# Mutants of an antibody Fv against a Microbulbifer antibiotic biosynthesis monooxygenase

The target is an antibiotic biosynthesis monooxygenase from Microbulbifer: MIYVLIEREIALDLESTYEEAARRLLTNAYQTTGFVDGHTYTEMGNPLRRFTMSRWKSILHWQHWYDSEERRDQMAQLAPMLAHEEKITILEDASTVASGQPRPASVVTG

The starting Fv, numbered sequentially along each chain, is: VH: QVQLVQSGAEVKKPGSSVKVSCKASGYTFTKYAIHWVRQAPGQGLEWIGVIGVGYDVAAYNQKFKGRATITADKSTSTAYMELSSLRSEDTAVYYCARLDIGASVATEEDFVWGQGTLVTVSS VL: QIQLTQSPSSLSASVGDRVTITCSASSSVYSVYWYQQKPGKAPKAWIYKTSNLLSGVPSRFSGSGSGTDYTLTISSLQPEDFATYYCQQHSSKPYTFGGGTKVEIK

A model of the two together, with the target as the first chain:
């Protein structure tokens, strides 16, 4: 189980257009193998900053979605609405790291 | 194959406007953005703006905001860039380009440029 | 807006030379894109996302860097490599280019 935090900043006056496009992107991600759930937030007092937290069964499921033609198409249309390129942070449960034992599913080799 | 074919060279007087066309073929026009870039003689590349064709959303370099208008006609698969209040320093080759900035793995078809349109502004 | 400074602005080199071109950003970017341009031609994408060669780009080309400092290296310069090279950032609008580096025959 991994978590993906996406941070975006919407260009001025594009909130409703962004929300339509972002909702469509999340809907498509929801139908993707390995997607568990996702939630969208704004920064309090800064409605142009948007955050999406999603859960995925594995890093490989996330990577497959991230590299998909469908996501590429949606991002090509979303990018003009953003002030900056999106920032993606991939997270795991901190207790998994603190166990001190090698994790069979968490070991990534090249 | 992905192609962008631009309109021909133009000679303009100061204070007038120019509208450059960019016809796309070989891909689904509404799926990708079109960027506009210019290059003055002997100079580097300068980004003008972009249009996301599917949602019809344009963004501009602030240097050109108020003078540049980027549009697209979905029925003809053609993008346009219009620059008004032309000055001699607007003399440049104007390029349209499909630059797919969302791809984590890319091919040469994700970065296709038009052949360029020379716009000469002289009195 | 993010300024990209390329260095050197021009260089003269011989076939077989090792050439290094730098691209420095005024603030941190996620990656840069490199373009090759020959006189009278549109730019061609050469390297995407800092280090990935586009198809047909010879393996003597490489890209590296992170944060504010990026490089393009040609390990053994060939006659077809004499051109102007531009870096570009896509992290923040406007999507600025570097000033270019012209590679000339000595």
């Amino acid at each position: 189980m991994i978590y993906v935090l996406i941070e975006r900043e919407i260009a001025l006056d594009l909130e409703s257009t962004y929300e339509e496009a972002a909702r469509r992107l999340l809907t498509n991600a929801y139908q993707t193998t390995g997607f568990v759930d996702g939630h969208t937030y704004t920064e309090m007092g800064n409605p142009l900053r948007r955050f999406t937290m999603s859960r995925w069964k594995s890093i490989l499921h996330w990577q497959h979605w991230y590299d998909s033609e469908e996501r590429r198409d949606q991002m090509a249309q979303l990018a003009p609405m953003l002030a900056h390129e999106e920032k993606i942070t991939i997270l795991e449960d901190a207790s998994t790291v603190a166990s001190g034992q090698p994790r069979p599913a968490s070991v990534v080799t090249g | 194959q992905v192609q962008l074919v631009q309109s021909g060279a133009e000679v303009k007087k100061p204070g007038s406007s120019v509208k450059v066309s960019c016809k796309a073929s070989g891909y689904t026009f509404t799926k990708y953005a079109i960027h506009w870039v210019r290059q003055a003689p002997g100079q580097g590349l300068e980004w003008i703006g972009v249009i996301g064709v599917g949602y019809d959303v344009a963004a501009y370099n602030q240097k050109f905001k108020g003078r540049a208008t980027i549009t697209a006609d979905k029925s003809t698969s053609t993008a346009y860039m219009e620059l008004s209040s032309l000055r001699s320093e607007d003399t440049a080759v104007y390029y349209c380009a499909r630059l797919d900035i969302g791809a984590s793995v890319a091919t040469e078809e994700d970065f296709v440029w038009g052949q360029g349109t020379l716009v000469t502004v002289s009195s | 807006q993010i300024q990209l400074t390329q260095s050197p602005s021009s260089l003269s080199a011989s076939v077989g030379d090792r050439v290094t071109i730098t691209c420095s950003a005024s603030s941190s970017v996620y990656s840069v894109y490199w373009y090759q341009q020959k006189p009278g031609k549109a730019p061609k994408a050469w390297i995407y996302k800092t280090s990935n060669l586009l198809s047909g780009v010879p393996s003597r080309f490489s890209g590296s860097g992170s944060g504010t400092d990026y490089t393009l290296t040609i390990s053994s310069l060939q006659p077809e490599d004499f051109a102007t090279y531009y870096c570009q950032q896509h992290s923040s609008k406007p999507y600025t280019f570097g000033g270019g580096t012209k590679v000339e025959i000595k």

Every structure and binding effect described here is computed rather than measured.

## Heavy G52Y

Next to the starting design, the first reference, the heavy G52Y mutant is predicted to bind worse. Heavy G52, in CDR-H2, only grazes target P80. With tyrosine there, the Fv has no reliable placement, so new contacts cannot be read. The ring may lack room, or the loop may need glycine's backbone freedom.

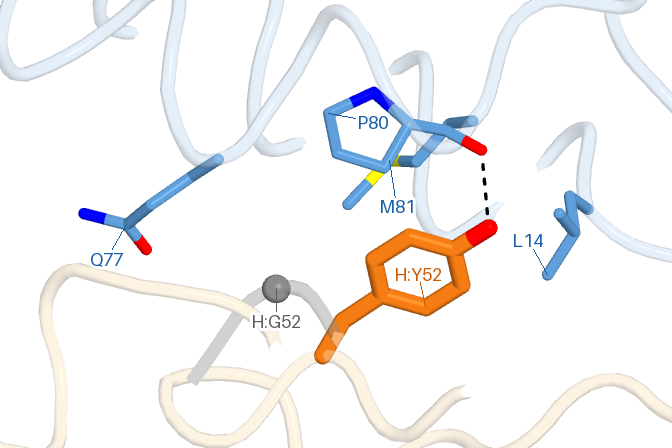
Heavy G52Y near target L14, Q77, P80 and M81, with the old residue gray, the new one orange and target residues blue. Only one of the repeated predictions is pictured each time, with dashes for its possible hydrogen bonds; the text follows the consensus of the predictions, so the two can differ.

## Heavy V57I with light K93F

Of the reference and this double mutant, the better predicted binder is the reference. Heavy V57, in CDR-H2, rests against target L14 and M81. Light K93, in CDR-L3, lies on target P80, hydrogen-bonds to the backbone of A79 and L82, and pairs its own backbone with that of A83. The mutant's binding geometry is uncertain, and this comparison cannot divide the loss between the mutations.

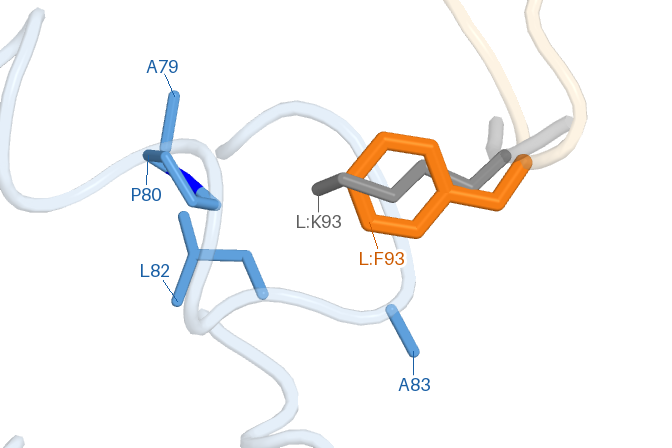
Light K93F, superimposed on the reference pose, beside target A79, P80, L82 and A83.

## Heavy G102S

The computed effect of heavy G102S on binding is strongly favorable. The glycine, in CDR-H3, makes no lasting contact, whereas serine packs against M75 in a target helix. Heavy Y32 also gains contact with target A76. The small side chain plausibly fills a gap and steadies the loop. This mutant becomes the reference.

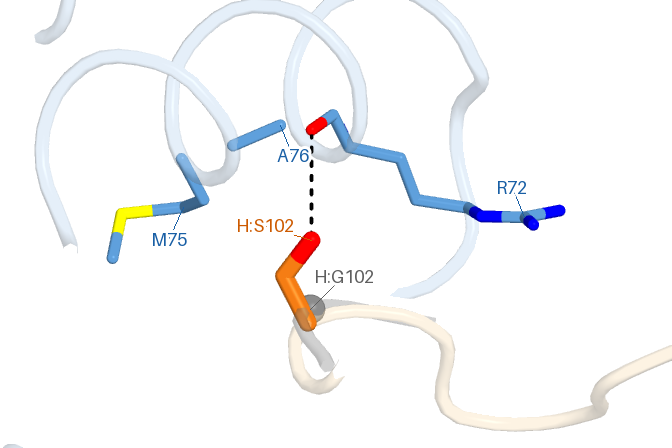
Heavy G102S with target R72, M75 and A76.

## Light S91D

Relative to the reference, light S91D makes the predicted interaction much weaker. Light S91, in CDR-L3, shares a backbone-to-backbone hydrogen bond with target E85. The mutant yields no dependable complex, but a likely difficulty is repulsion between the new carboxylate and that glutamate. Serine stays.

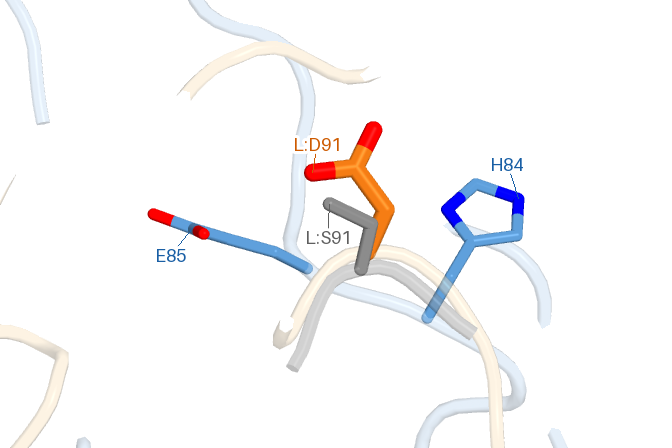
Light S91D beside target H84 and E85.

## Light K93Q

Compared with the reference, the light K93Q mutant is expected to bind worse. Glutamine keeps the bonds to the target backbone at L82 and A83, but trades the one at A79 for one at P80 and no longer packs against that proline. Elsewhere, the backbones of heavy T30 and K31 bond to target Q77, heavy V50 meets target P80, and heavy Y32 loses its packing against target A76. The added contacts apparently cannot replace lysine, whose long stem and charged tip suit a proline flanked by backbone carbonyls. The reference stands.

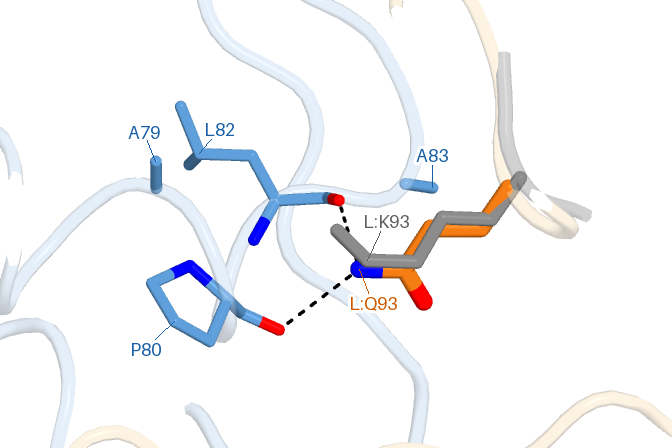
Light K93Q with target A79, P80, L82 and A83.

## Heavy V57I

Between the reference and the heavy V57I single mutant, the prediction favors the reference by a wide margin. Valine's fit against target L14 and M81 gives way to a complex that cannot be modelled with confidence. Isoleucine is also hydrophobic and only one carbon larger, which suggests a tight limit on size or shape.

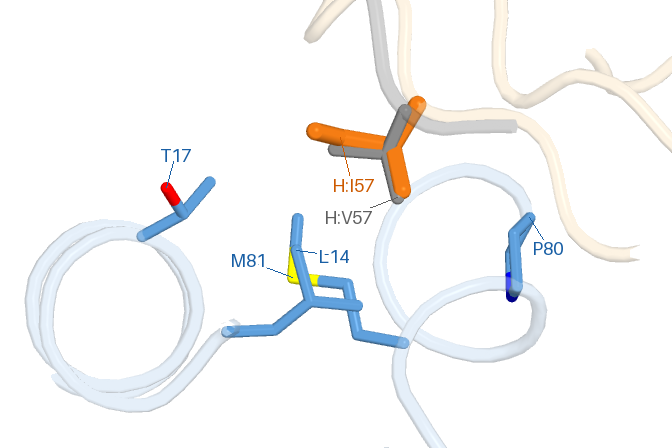
Heavy V57I among target L14, T17, P80 and M81.

## Light H90Y

Light H90Y has essentially no computed effect on binding. Both histidine and tyrosine at this CDR-L3 position merely brush target E85, although the mutant loses the packing between heavy Y32 and target A76. The position seems too peripheral to distinguish the two rings, and histidine is retained.

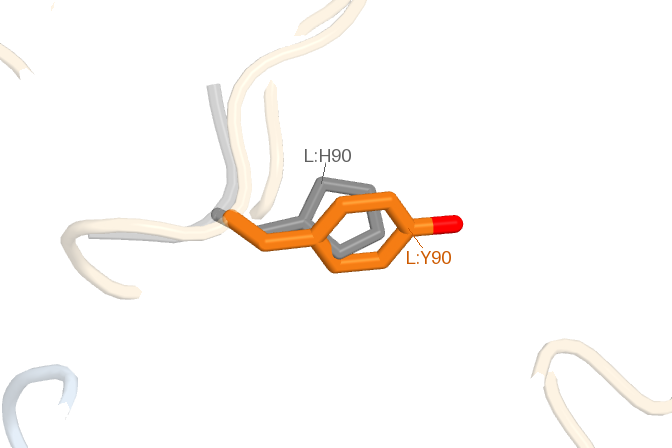
Light H90Y, with no target residue near enough to be drawn.

## Heavy Y55L

Relative to the reference, heavy Y55L strengthens the modelled interaction. The CDR-H2 tyrosine spreads across target T17, E20, A21, Q77 and M81 and hydrogen-bonds to R24. Leucine keeps only the packing against target Q77 and adds a bond to it from its own backbone. The backbones of heavy T30 and K31 also bond to that glutamine, and heavy V50 reaches target P80, while heavy Y32 loosens from target A76.

The smaller side chain may let the heavy loops settle around target Q77, whose amide can both donate and accept hydrogen bonds. The same changes at neighboring positions accompany light K93Q, however, so they do not guarantee a gain. Heavy Y55L is carried forward.

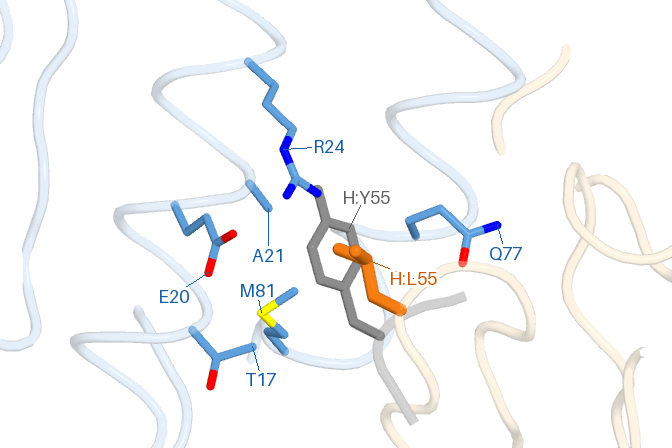
Heavy Y55L with target T17, E20, A21, R24, Q77 and M81.

## Light Y30R

Next to the reference, the light Y30R mutant is predicted to bind better. The CDR-L1 tyrosine simply leans on target E85. Arginine packs against both E85 and K87 and hydrogen-bonds to the target backbone at E85 and E86. The backbone of heavy V105 also gains a bond to target R72. A flexible, positive hydrogen-bond donor probably complements the target's acidic loop better than a neutral ring does. The mutant becomes the reference.

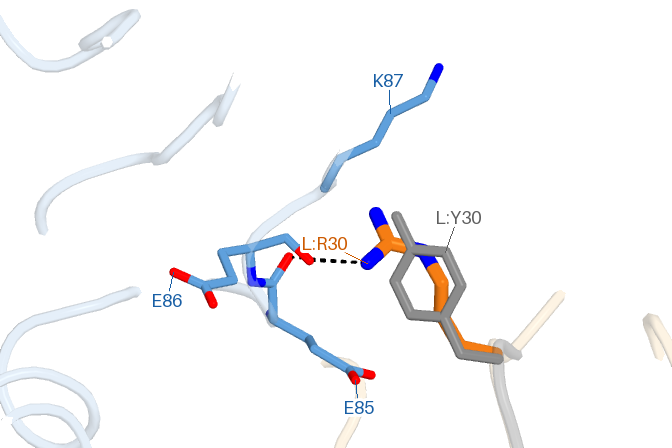
Light Y30R beside target E85, E86 and K87.

## Heavy Y32A with light R30K

Of the reference and this double mutant, the better predicted binder is the mutant. Heavy Y32, in CDR-H1, only skims target E69, R72, D73, A76 and Q77, and alanine skims just the last two. Lysine at light 30 preserves the packing on target E85 and the bond to the E86 backbone, but gives up arginine's other contacts.

Elsewhere, heavy D100 gains packing and a salt bridge with target R72, and the heavy V53 backbone bonds to target Q77. Heavy K31 loses its salt bridge to target D73 and its bond to Q77, and heavy V105 loses its bond to target R72. Removing a loosely engaged ring may help heavy D100 approach its partner, but neither mutation is tested alone, so neither can take the credit. Both enter the reference after the comparison with light K93I below, whose parent still carries heavy Y32 and light R30.

## Light K93I

The computed effect of light K93I, against the light Y30R reference, is strongly unfavorable. Lysine's contacts with target A79, P80, L82 and A83 give way to an unreliable complex. Isoleucine has no side-chain donor, so it presumably leaves the target's backbone carbonyls unpartnered. Lysine stays.

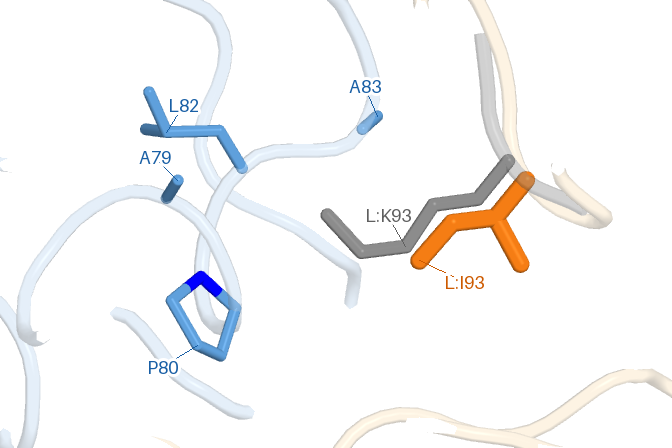
Light K93I, superimposed on the reference pose, beside target A79, P80, L82 and A83.

## Heavy Y32A with light R30K, continued

Relative to that same reference, the double mutant makes the predicted interaction stronger, as described above, and now becomes the reference. Light 30 thus keeps a positive side chain beside target E85 and E86.

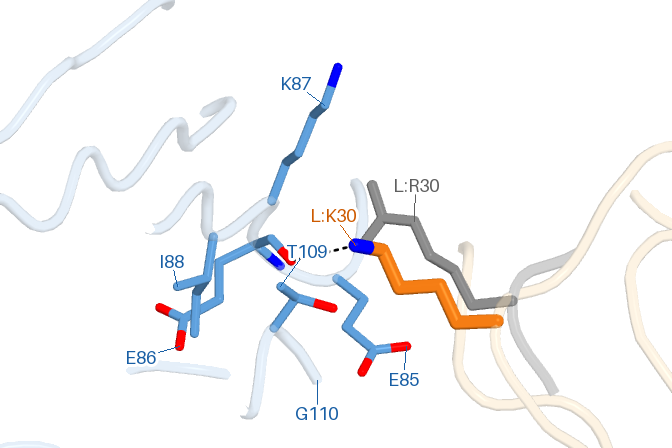
Light R30K with target E85, E86, K87 and I88.

## Heavy K31R

Next to the reference, the heavy K31R mutant is predicted to bind about equally well. The CDR-H1 lysine rests against target D73. Arginine keeps that contact and adds salt bridges to target E70 and D73. The contacts do not explain the tie, though such bridges may only repay the cost of shedding water. Lysine is retained.

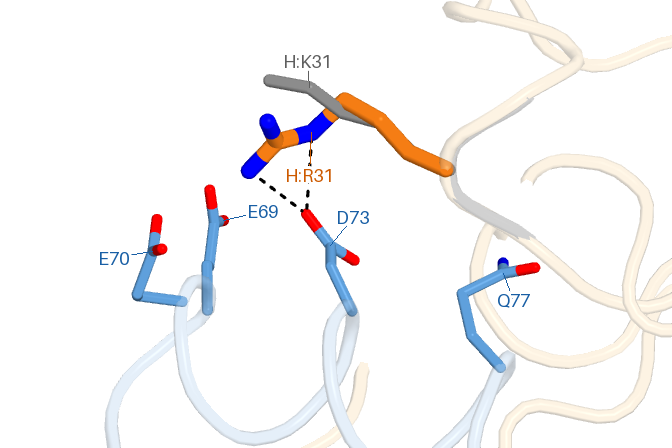
Heavy K31R with target E69, E70, D73 and Q77.

## Light K93V

Of the reference and the light K93V mutant, the reference is by far the better predicted binder. The mutant has no trustworthy placement. Short, branched and nonpolar, valine probably cannot replace lysine's reach across target P80 or its bonds to the A79 and L82 backbone.

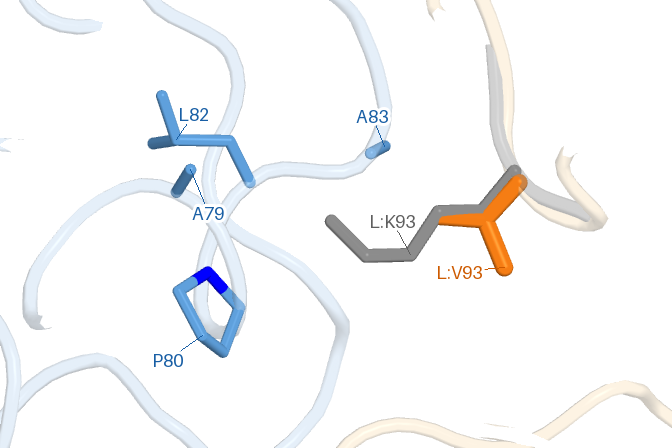
Light K93V, superimposed on the reference pose, beside target A79, P80, L82 and A83.

## Heavy V57W

The computed effect of heavy V57W is strongly unfavorable. Tryptophan keeps valine's contacts with target L14 and M81 and adds T17 and P80. Among other shifts, heavy K31 gains a salt bridge to target D73, heavy L55 trades packing against target Q77 for M81, and heavy S102 loses a backbone bond to target R71. The bulky ring may displace the surrounding loops. Valine stays.

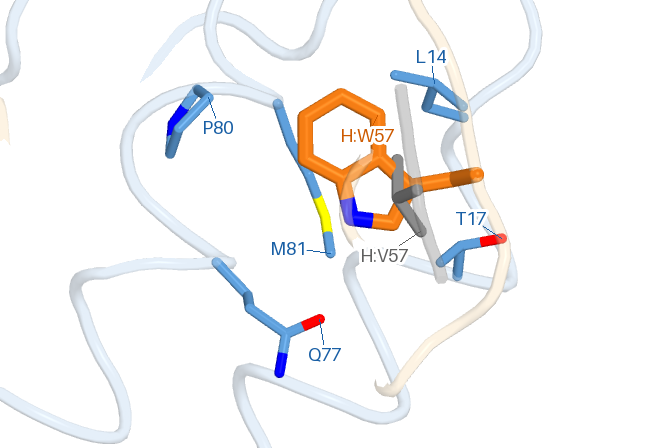
Heavy V57W among target L14, T17, Q77, P80 and M81.

## Heavy V57M

Relative to the reference, heavy V57M makes the modelled interaction much weaker. Methionine retains target M81 but exchanges L14 for T17. Heavy K31 and L55 gain contacts, while heavy S104 and V105 lose their packing against target D67. Even a flexible side chain seems too large here, and the reference stands.

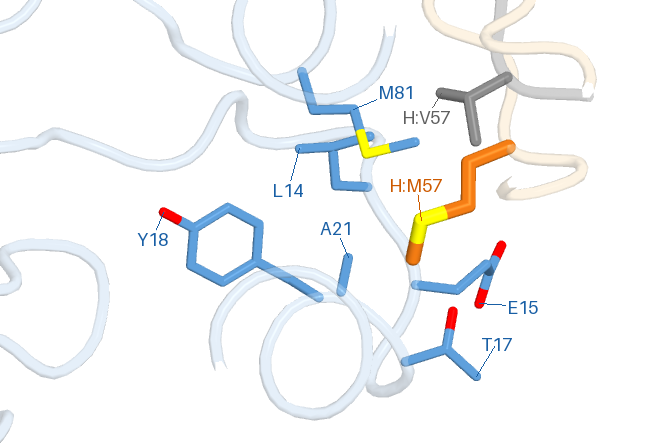
Heavy V57M among target L14, T17, A21 and M81.

## The mutations carried forward

The best design carries heavy Y32A, Y55L and G102S with light Y30K, and is predicted to bind far better than the start: VH: QVQLVQSGAEVKKPGSSVKVSCKASGYTFTKAAIHWVRQAPGQGLEWIGVIGVGLDVAAYNQKFKGRATITADKSTSTAYMELSSLRSEDTAVYYCARLDISASVATEEDFVWGQGTLVTVSS VL: QIQLTQSPSSLSASVGDRVTITCSASSSVKSVYWYQQKPGKAPKAWIYKTSNLLSGVPSRFSGSGSGTDYTLTISSLQPEDFATYYCQQHSSKPYTFGGGTKVEIK

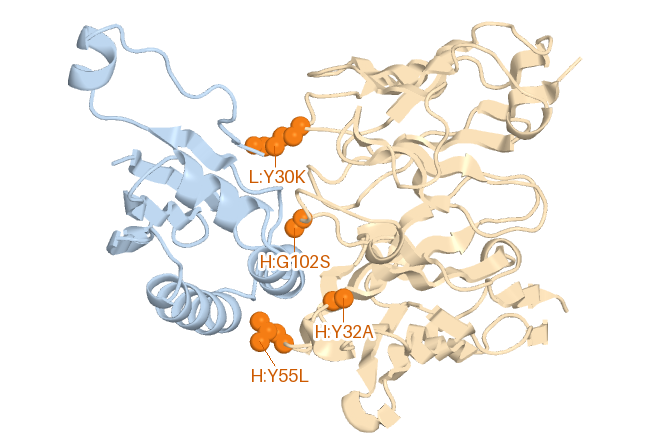
The final complex, with the target pale blue, the binder pale orange and side chains that differ from the start as orange spheres.

On the light chain, the predictions favor lysine at 93, reaching over target P80 to the nearby backbone, above glutamine, isoleucine or valine. Beside target E85 and E86, they favor a positive residue at light 30 and serine rather than aspartate at light 91.

On the heavy chain, they favor valine at 57 against target L14 and M81, where every larger residue tried fares far worse. They prefer serine to glycine at heavy 102 against target M75, and avoid tyrosine in favor of glycine at heavy 52 and leucine at heavy 55. The favored complex surrounds target Q77 with backbone hydrogen bonds and pairs target R72 with heavy D100 and D110, although those aspartates are untested. Heavy 31 and light 90 each tolerate a similar residue, and extra contacts alone do not ensure better predicted binding.